# A nanobody on the phosphopantetheine-binding protein of *Kribbella flavida*

The target, a phosphopantetheine-binding protein from *Kribbella flavida* (possibly one domain of it): MEHLQQTWPDAFEETVRSLLPAYPAQQPLPPDASFRSVGLDSLGIMTLVMRLQQRFAVRFPPAVVAIANFETPAAAWRTVSAALDDNS

The starting binder, a nanobody of 122 residues: QVQLVESGGGLVQAGASLRLSCAASGSISDSIAHQLGWYRQAPGKQRELVAAIFSGFPEPNYADSVKGRFTISRDRAKNMVYLQMNSLKPEDTAVYYCNFGAYVGDKRVNSWGQGTQVTVSS

A model of the two together, with the target as the first chain:
Amino acid sequence: MEHLQQTWPDAFEETVRSLLPAYPAQQPLPPDASFRSVGLDSLGIMTLVMRLQQRFAVRFPPAVVAIANFETPAAAWRTVSAALDDNS
Amino acid sequence: QVQLVESGGGLVQAGASLRLSCAASGSISDSIAHQLGWYRQAPGKQRELVAAIFSGFPEPNYADSVKGRFTISRDRAKNMVYLQMNSLKPEDTAVYYCNFGAYVGDKRVNSWGQGTQVTVSS
Repeated sequence: MEHLQQTWPDAFEETVRSLLPAYPAQQPLPPDASFRSVGLDSLGIMTLVMRLQQRFAVRFPPAVVAIANFETPAAAWRTVSAALDDNS
Repeated sequence: QVQLVESGGGLVQAGASLRLSCAASGSISDSIAHQLGWYRQAPGKQRELVAAIFSGFPEPNYADSVKGRFTISRDRAKNMVYLQMNSLKPEDTAVYYCNFGAYVGDKRVNSWGQGTQVTVSS
């Protein structure tokens, strides 16, 4: 099984994991699990948003900056990916 | 090393207003994601978020129980955070704490004030 197959780039994975130091490095990030269920509070989610903007050199419009758009790894990656497409 | 000092608590009747103030001192960098806000704790209950302002995001976050009645604001020049509390109810009775929260690297950092008592009598 390719259970380490990522649906997002390493840069995204590293940024998310920088806020989840207790999450096992050898376990895949579950794409649909809530960040809250792995211990990230609202401040943690907003910190993730700012770090993703910095790492990917994107800026999210205020209407996009909502916890629901960054609640899970998959949702957060879709939001980043959409922003990258707009910058190209 | 953010230090926080609250003021403005007191005893009021239901329906009254109070304004809480929080003086923040120390270095707060806008390049670090952070929260400034108010939590409250009633006797025998867990501390709960009331309202917060996140750095870099214009919309404050409010607990559902206070939406429409409470307004948080920040004066960056004076390093002050305010909580305007209108239409107070007995269930708003609690110690109110000013909070600074941030992630520095992977570490969650919190600073808390000593708290100010708000008592709302019926």

Residues are numbered straight along each chain as shown, so the nanobody numbers do not follow an antibody scheme. Every structure here is a model, and every gain, loss or tie is a computed estimate, not a laboratory measurement.

## The site on the target

Proteins of this family carry a phosphopantetheine arm on a conserved serine. The nanobody is modelled on a surface built mostly from helices, with a few loop residues at its edges. Much of it is nonpolar: the target's Leu19, Leu43, Ile45, Met46, Met50, Val65 and Ile67. Polar features sit among them, notably Asp41, which is negatively charged, and Arg51, which is positively charged.

All three of the nanobody's variable loops take part. In CDR1, Ala33 packs against the target's Thr47 and Met50, and Gln35 against Leu43. In CDR2, Phe54 and Phe57 cover the nonpolar helix surface around Met46. In CDR3, Tyr103 lies among Leu19, Leu43, Gly44 and Thr47 and hydrogen-bonds to Asp41, while Arg108 forms a salt bridge with the same aspartate. The trials below change one or two of these residues, or their neighbours, at a time. Each is compared with the parent sequence, meaning the best design so far.

## CDR2 and the far side of CDR3

What happens if a CDR2 aromatic gains a hydroxyl, through Phe57Tyr? Predicted binding stays about the same, and the parent sequence is kept. Phe57 packs on the target's Met46, Val49, Met50 and Val65. Tyr57 keeps all of these except Met50 and adds a hydrogen bond to Gln53. The likely reading is that the new polar contact roughly offsets the lost nonpolar one.

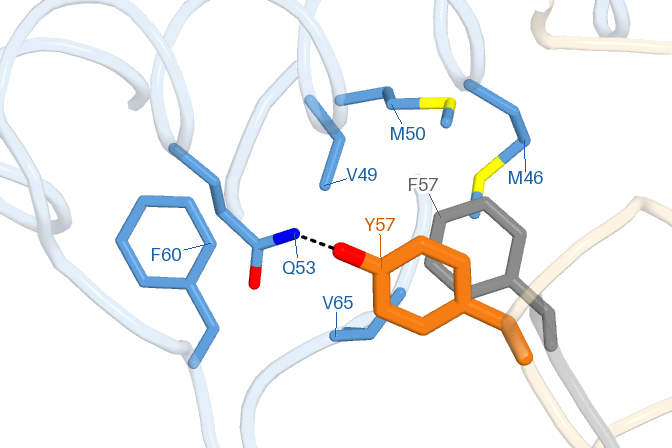
Phe57Tyr in CDR2, with the old side chain in gray, the new one in orange and target residues including Met46, Val49, Met50, Gln53 and Val65 in blue. These views use one predicted model apiece and draw its polar contacts as dashes; the discussion ignores those that don't recur across predictions.

Can the CDR3 stretch near the target's Arg51 and Pro21 take Gly105Pro together with Asp106Asn? This pair is predicted to impair binding, so the parent sequence stands. Before the change, the backbone of Gly105 hydrogen-bonds to Arg51, and Asp106 packs on Pro21. The model gives no reliable placement for either replacement, so the contacts cannot divide the blame. Proline stiffens a backbone, which may disturb the loop that makes the Arg51 hydrogen bond.

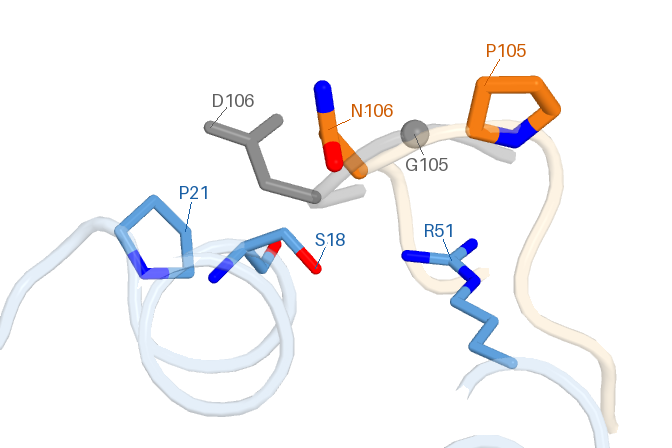
Gly105Pro and Asp106Asn in CDR3, near the target's Ser18, Pro21 and Arg51.

Next comes a pair that meets at the target's Leu43: what do Gln35Ile in CDR1 and Arg108Lys in CDR3 do? The modelled interface deteriorates, and neither change is carried forward. Gln35 packs on Leu43, as does Arg108, which also holds its salt bridge with Asp41. Lysine keeps the positive charge, so charge alone does not rescue the pair. With no trustworthy pose for the new side chains, it stays open which change costs more.

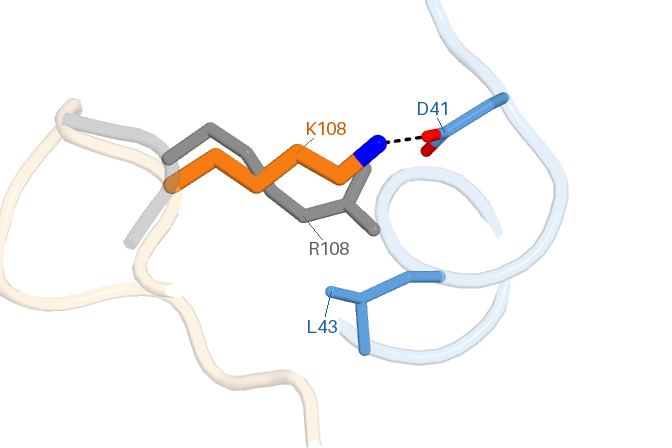
Arg108Lys in CDR3, beside the target's Asp41 and Leu43.

## The middle of CDR3, and the edge of CDR1

Ala102 sits next to Tyr103 and only grazes the target's Leu43. Does a slightly larger nonpolar side chain, Ala102Val, matter there? It is predicted to improve binding, and Val102 joins the parent sequence. The contacts explain little of this: Val102 still just grazes Leu43, though the neighbouring Tyr103 now packs on Asp41 as well as hydrogen-bonding to it. A little more nonpolar bulk beside a leucine is a plausible contributor.

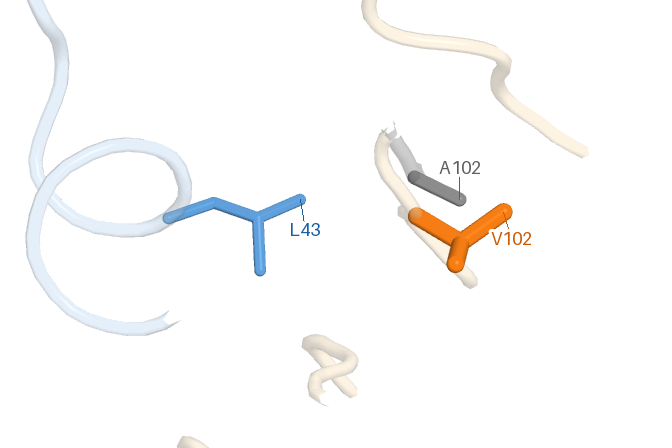
Ala102Val in CDR3, next to the target's Leu43.

With Asp41 so close, could a positive charge replace the central aromatic, as in Tyr103Arg? This change is expected to reduce affinity by a large margin, and the parent sequence is unchanged. Tyr103 touches Leu19, Asp41, Leu43, Gly44 and Thr47 on the target, and the model finds no dependable position for arginine in its place. Arginine offers a charge that could suit Asp41, but it lacks the tyrosine's aromatic ring, which probably counts against it among these nonpolar neighbours.

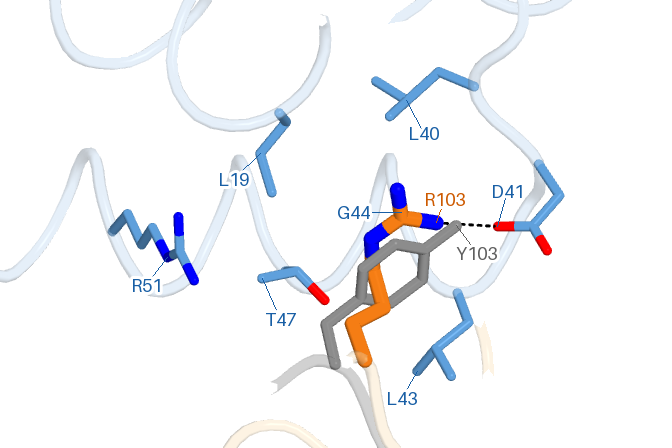
Tyr103Arg in CDR3, among target residues including Leu19, Asp41, Leu43, Gly44 and Thr47.

At the rim of CDR1, does Ser31Asn reach anything new? Predicted affinity is about level with that of the parent sequence, which is retained. Ser31 makes only light contact with the target's Met50 and Gln54, and Asn31 does the same. One small polar side chain replaces another at the margin, which fits the lack of movement.

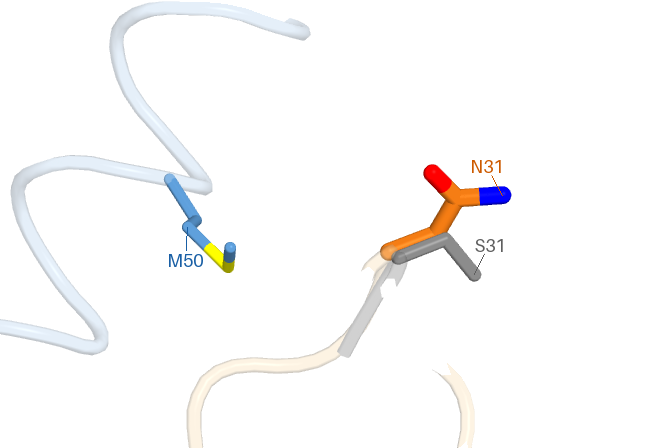
Ser31Asn in CDR1, near the target's Met50.

Back at position 102, now a valine, what does a long charged side chain do in Val102Arg? Binding is predicted to be impaired, and Val102 stays. Both the old and the new residue graze Leu43, so the listed contacts do not account for the loss. A positive charge beside a nonpolar leucine may simply be a poorer match than valine.

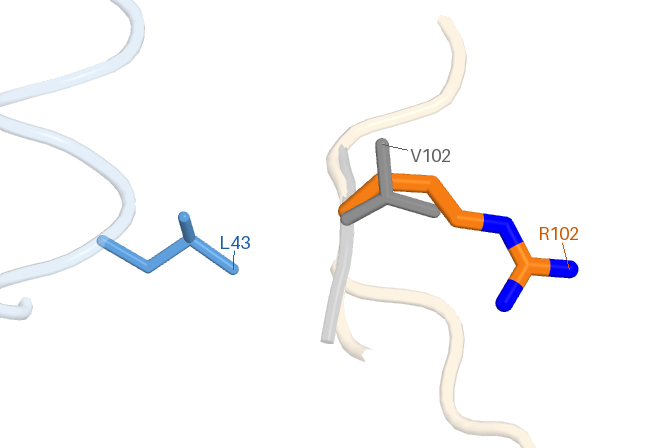
Val102Arg in CDR3, beside the target's Leu43.

And if position 102 turns negative while its neighbour loses its ring, with Val102Glu and Tyr103Gln together? The modelled interface deteriorates badly, and the parent sequence remains in place. Neither new side chain has a pose that can be relied on. Glutamine is polar, like part of tyrosine, but has no aromatic surface to set against Leu19 and Leu43. That may be a large part of the loss, though the two changes are not separated here.

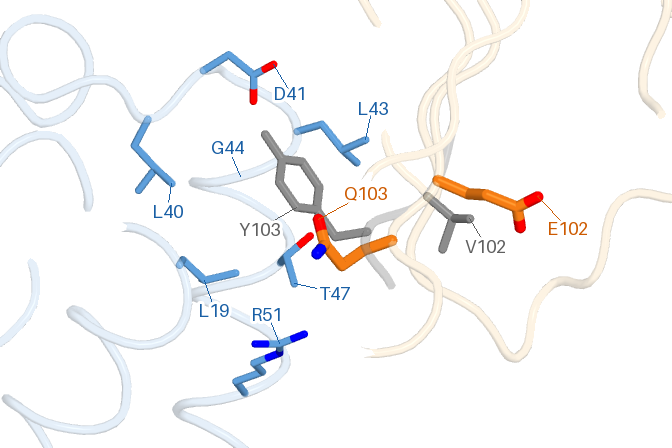
Val102Glu and Tyr103Gln in CDR3, near target residues including Leu19, Asp41, Leu43, Gly44 and Thr47.

## CDR2 over the helix, and both edges of CDR3

How does the interface respond to Pro58Arg in CDR2 combined with Arg108Leu in CDR3? Affinity is expected to be much reduced, and both original residues stay. Pro58 packs on the target's Val65, while Arg108 pairs with Asp41 and packs on Leu43. Leucine is nonpolar and cannot form a salt bridge, a probable cost at Asp41. The share due to Pro58Arg is unknown, since neither replacement is placed convincingly.

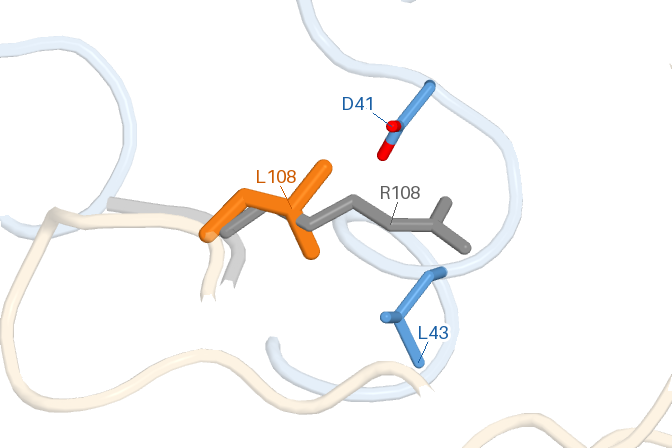
Arg108Leu in CDR3, beside the target's Asp41 and Leu43.

Gly56 lies between two CDR2 residues, Ser55 and Phe57, and makes only slight contact with the target's Met46 and Val65. Is there a use for a real side chain here, through Gly56Leu? The change is predicted to improve binding, and Leu56 enters the parent sequence. Leucine packs on Met46, Val49 and Met50, and Phe57 gains a contact with Ile45. Glycine has no side chain to offer, so the added nonpolar surface is a reasonable explanation.

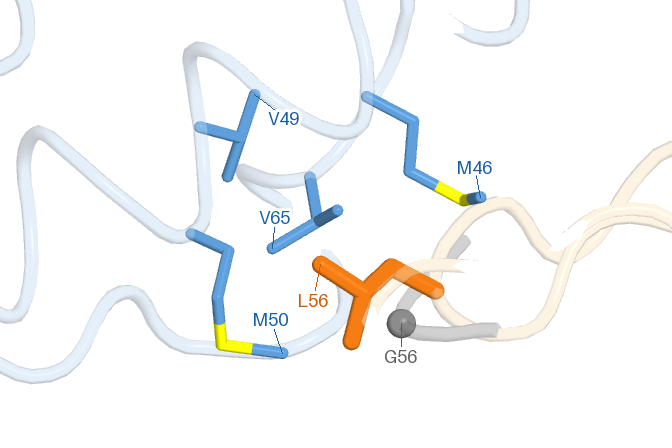
Gly56Leu in CDR2, over the target's Met46, Val49, Met50 and Val65.

What follows from trimming two edge residues at once, Ile32Thr in CDR1 and Asp106Gly in CDR3? The modelled interface improves, and both changes are carried forward. The contacts do not show why. Thr32 touches Met50 as lightly as Ile32 did, and Gly106 exchanges packing on Pro21 for faint contacts with Ser18, Leu19 and Pro21. One possibility is that losing a negative charge beside these uncharged residues helps, but the pair is tested only together.

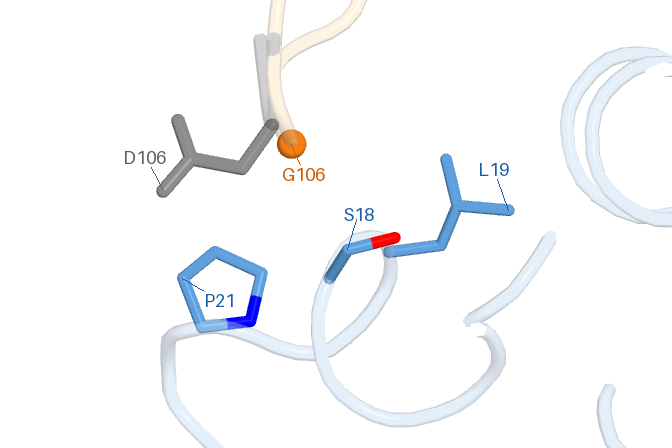
Asp106Gly in CDR3, near the target's Ser18, Leu19 and Pro21.

## Tyr103 and the residues around it

How much does the hydroxyl of Tyr103 matter? Tyr103Phe removes it and keeps the ring. Affinity is expected to fall sharply, and Tyr103 is kept. Phenylalanine cannot make the side-chain hydrogen bond to Asp41, and the model does not place it reliably. Since the ring is still there, the lost hydrogen bond is the likeliest reason.

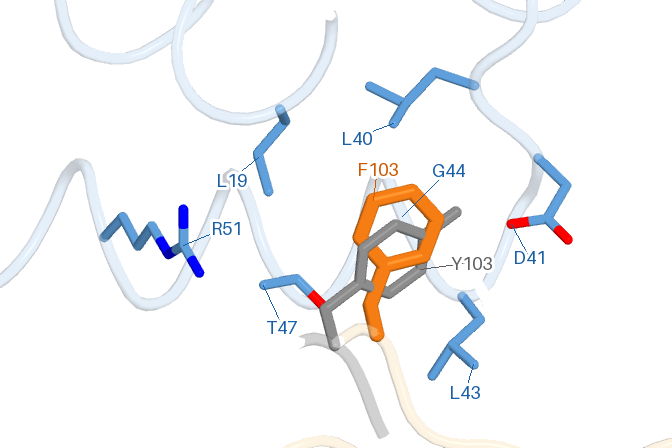
Tyr103Phe in CDR3, among target residues including Leu19, Asp41, Leu43, Gly44 and Thr47.

Could charge work on the other side of Leu43, with Gln35Asp in CDR1 and Phe54Arg in CDR2? Binding is predicted to be strongly impaired, so the parent sequence holds. Gln35 packs on Leu43, and Phe54 on Ser42, Leu43 and Met46. Both replacements bring charge to a largely nonpolar patch, a likely mismatch, but without a firm pose their effects cannot be told apart.

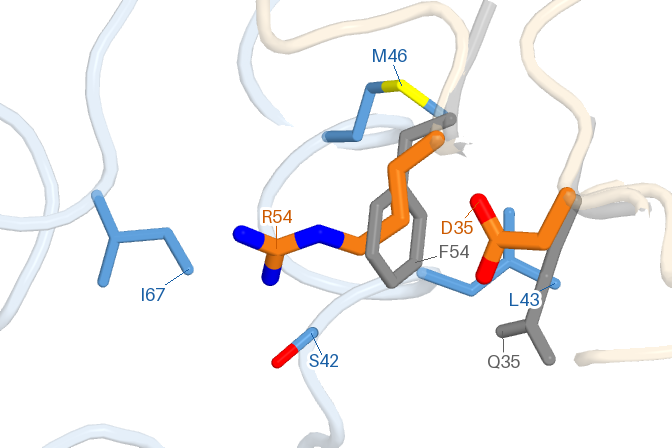
Gln35Asp and Phe54Arg, laid onto the earlier design's pose near the target's Ser42, Leu43, Met46 and Ile67.

What if Phe54 shrinks while its neighbour keeps its nonpolar character, as in Phe54Ser with Leu56Ile? The modelled interface deteriorates by a wide margin, and neither change is adopted. Ser54 keeps only Met46, losing Ser42 and Leu43. Ile56 packs on Met46, Met50 and Val65, where Leu56 in the current parent packs on Met46 alone. The contacts lost are therefore those of position 54, which points to the missing aromatic bulk without proving it.

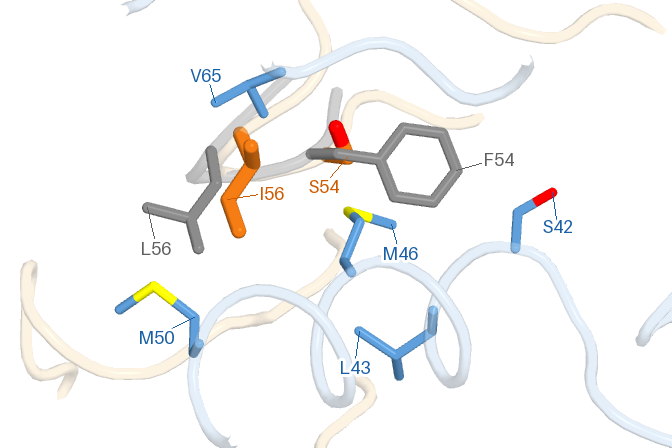
Phe54Ser and Leu56Ile in CDR2, near the target's Ser42, Leu43, Met46, Met50 and Val65.

Does the loop itself hold the site if Tyr103 loses its side chain altogether, in Tyr103Gly? Affinity is expected to be greatly reduced, and the tyrosine remains. Glycine has neither the ring nor the hydroxyl, so it can replace neither the packing nor the side-chain hydrogen bond to Asp41.

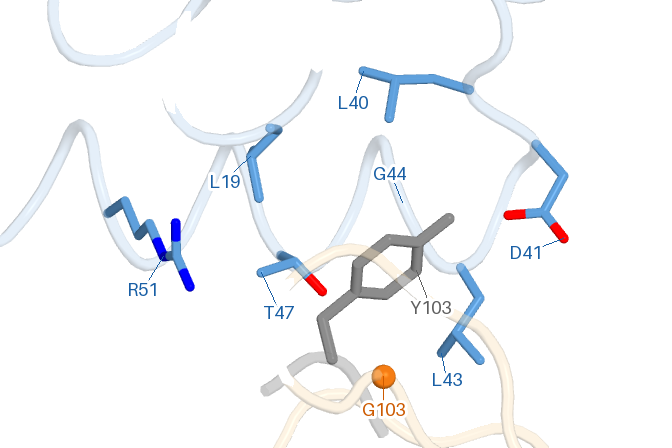
Tyr103Gly in CDR3, among target residues including Leu19, Asp41, Leu43, Gly44 and Thr47.

Two positions earlier, Gly101 only brushes Leu43. Can it become a proline, through Gly101Pro? Binding is predicted to suffer heavily, and Gly101 stays. So slight a contact cannot explain so large a loss. Glycine is flexible and proline rigid, so a disturbed loop shape is a fair guess, though the model offers no settled pose to confirm it.

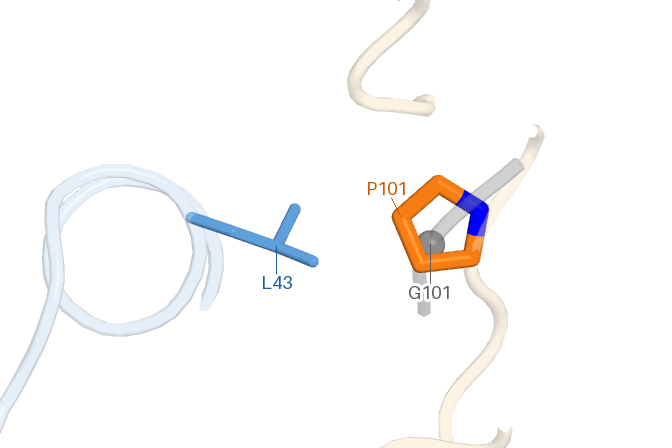
Gly101Pro in CDR3, laid onto the earlier design's pose beside the target's Leu43.

## The resulting design

The best design overall is the parent sequence as it stands after Ile32Thr and Asp106Gly. It also carries Ala102Val and Gly56Leu, and it is predicted to bind far better than the starting nanobody.

The final binder: QVQLVESGGGLVQAGASLRLSCAASGSISDSTAHQLGWYRQAPGKQRELVAAIFSLFPEPNYADSVKGRFTISRDRAKNMVYLQMNSLKPEDTAVYYCNFGVYVGGKRVNSWGQGTQVTVSS

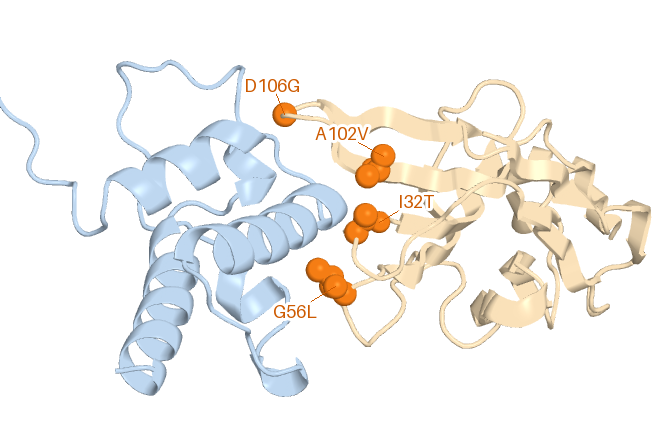
The whole final complex, with the target in pale blue, the nanobody in pale orange and the side chains that differ from the start as orange spheres.

## What this target wants from a binder

The predictions favor, above all, a tyrosine at position 103. Arginine, phenylalanine and glycine each fail there on their own, and glutamine fails as part of a pair. The site seems to need both the aromatic ring, among Leu19, Leu43 and Thr47, and the hydroxyl that allows the hydrogen bond to Asp41.

Over the target's helix surface, they favor nonpolar side chains in CDR2. Leucine at 56 helps where glycine offers nothing. Phe54 looks important, since both pairs that replace it do badly. At 57, phenylalanine and tyrosine serve about equally well.

Near Asp41, the predictions favor keeping Arg108. Both lysine and leucine there come with losses, but always alongside a second change, so its exact worth is uncertain. The same caution applies to Gln35 next to Leu43. At 102, small and nonpolar valine is preferred to alanine and to arginine.

What to avoid is charge against the nonpolar patch and proline in CDR3. Proline at 101 is costly by itself, and at 105 it appears in a losing pair. The gain from Thr32 and Gly106 is best treated as a joint result that the contacts leave unexplained.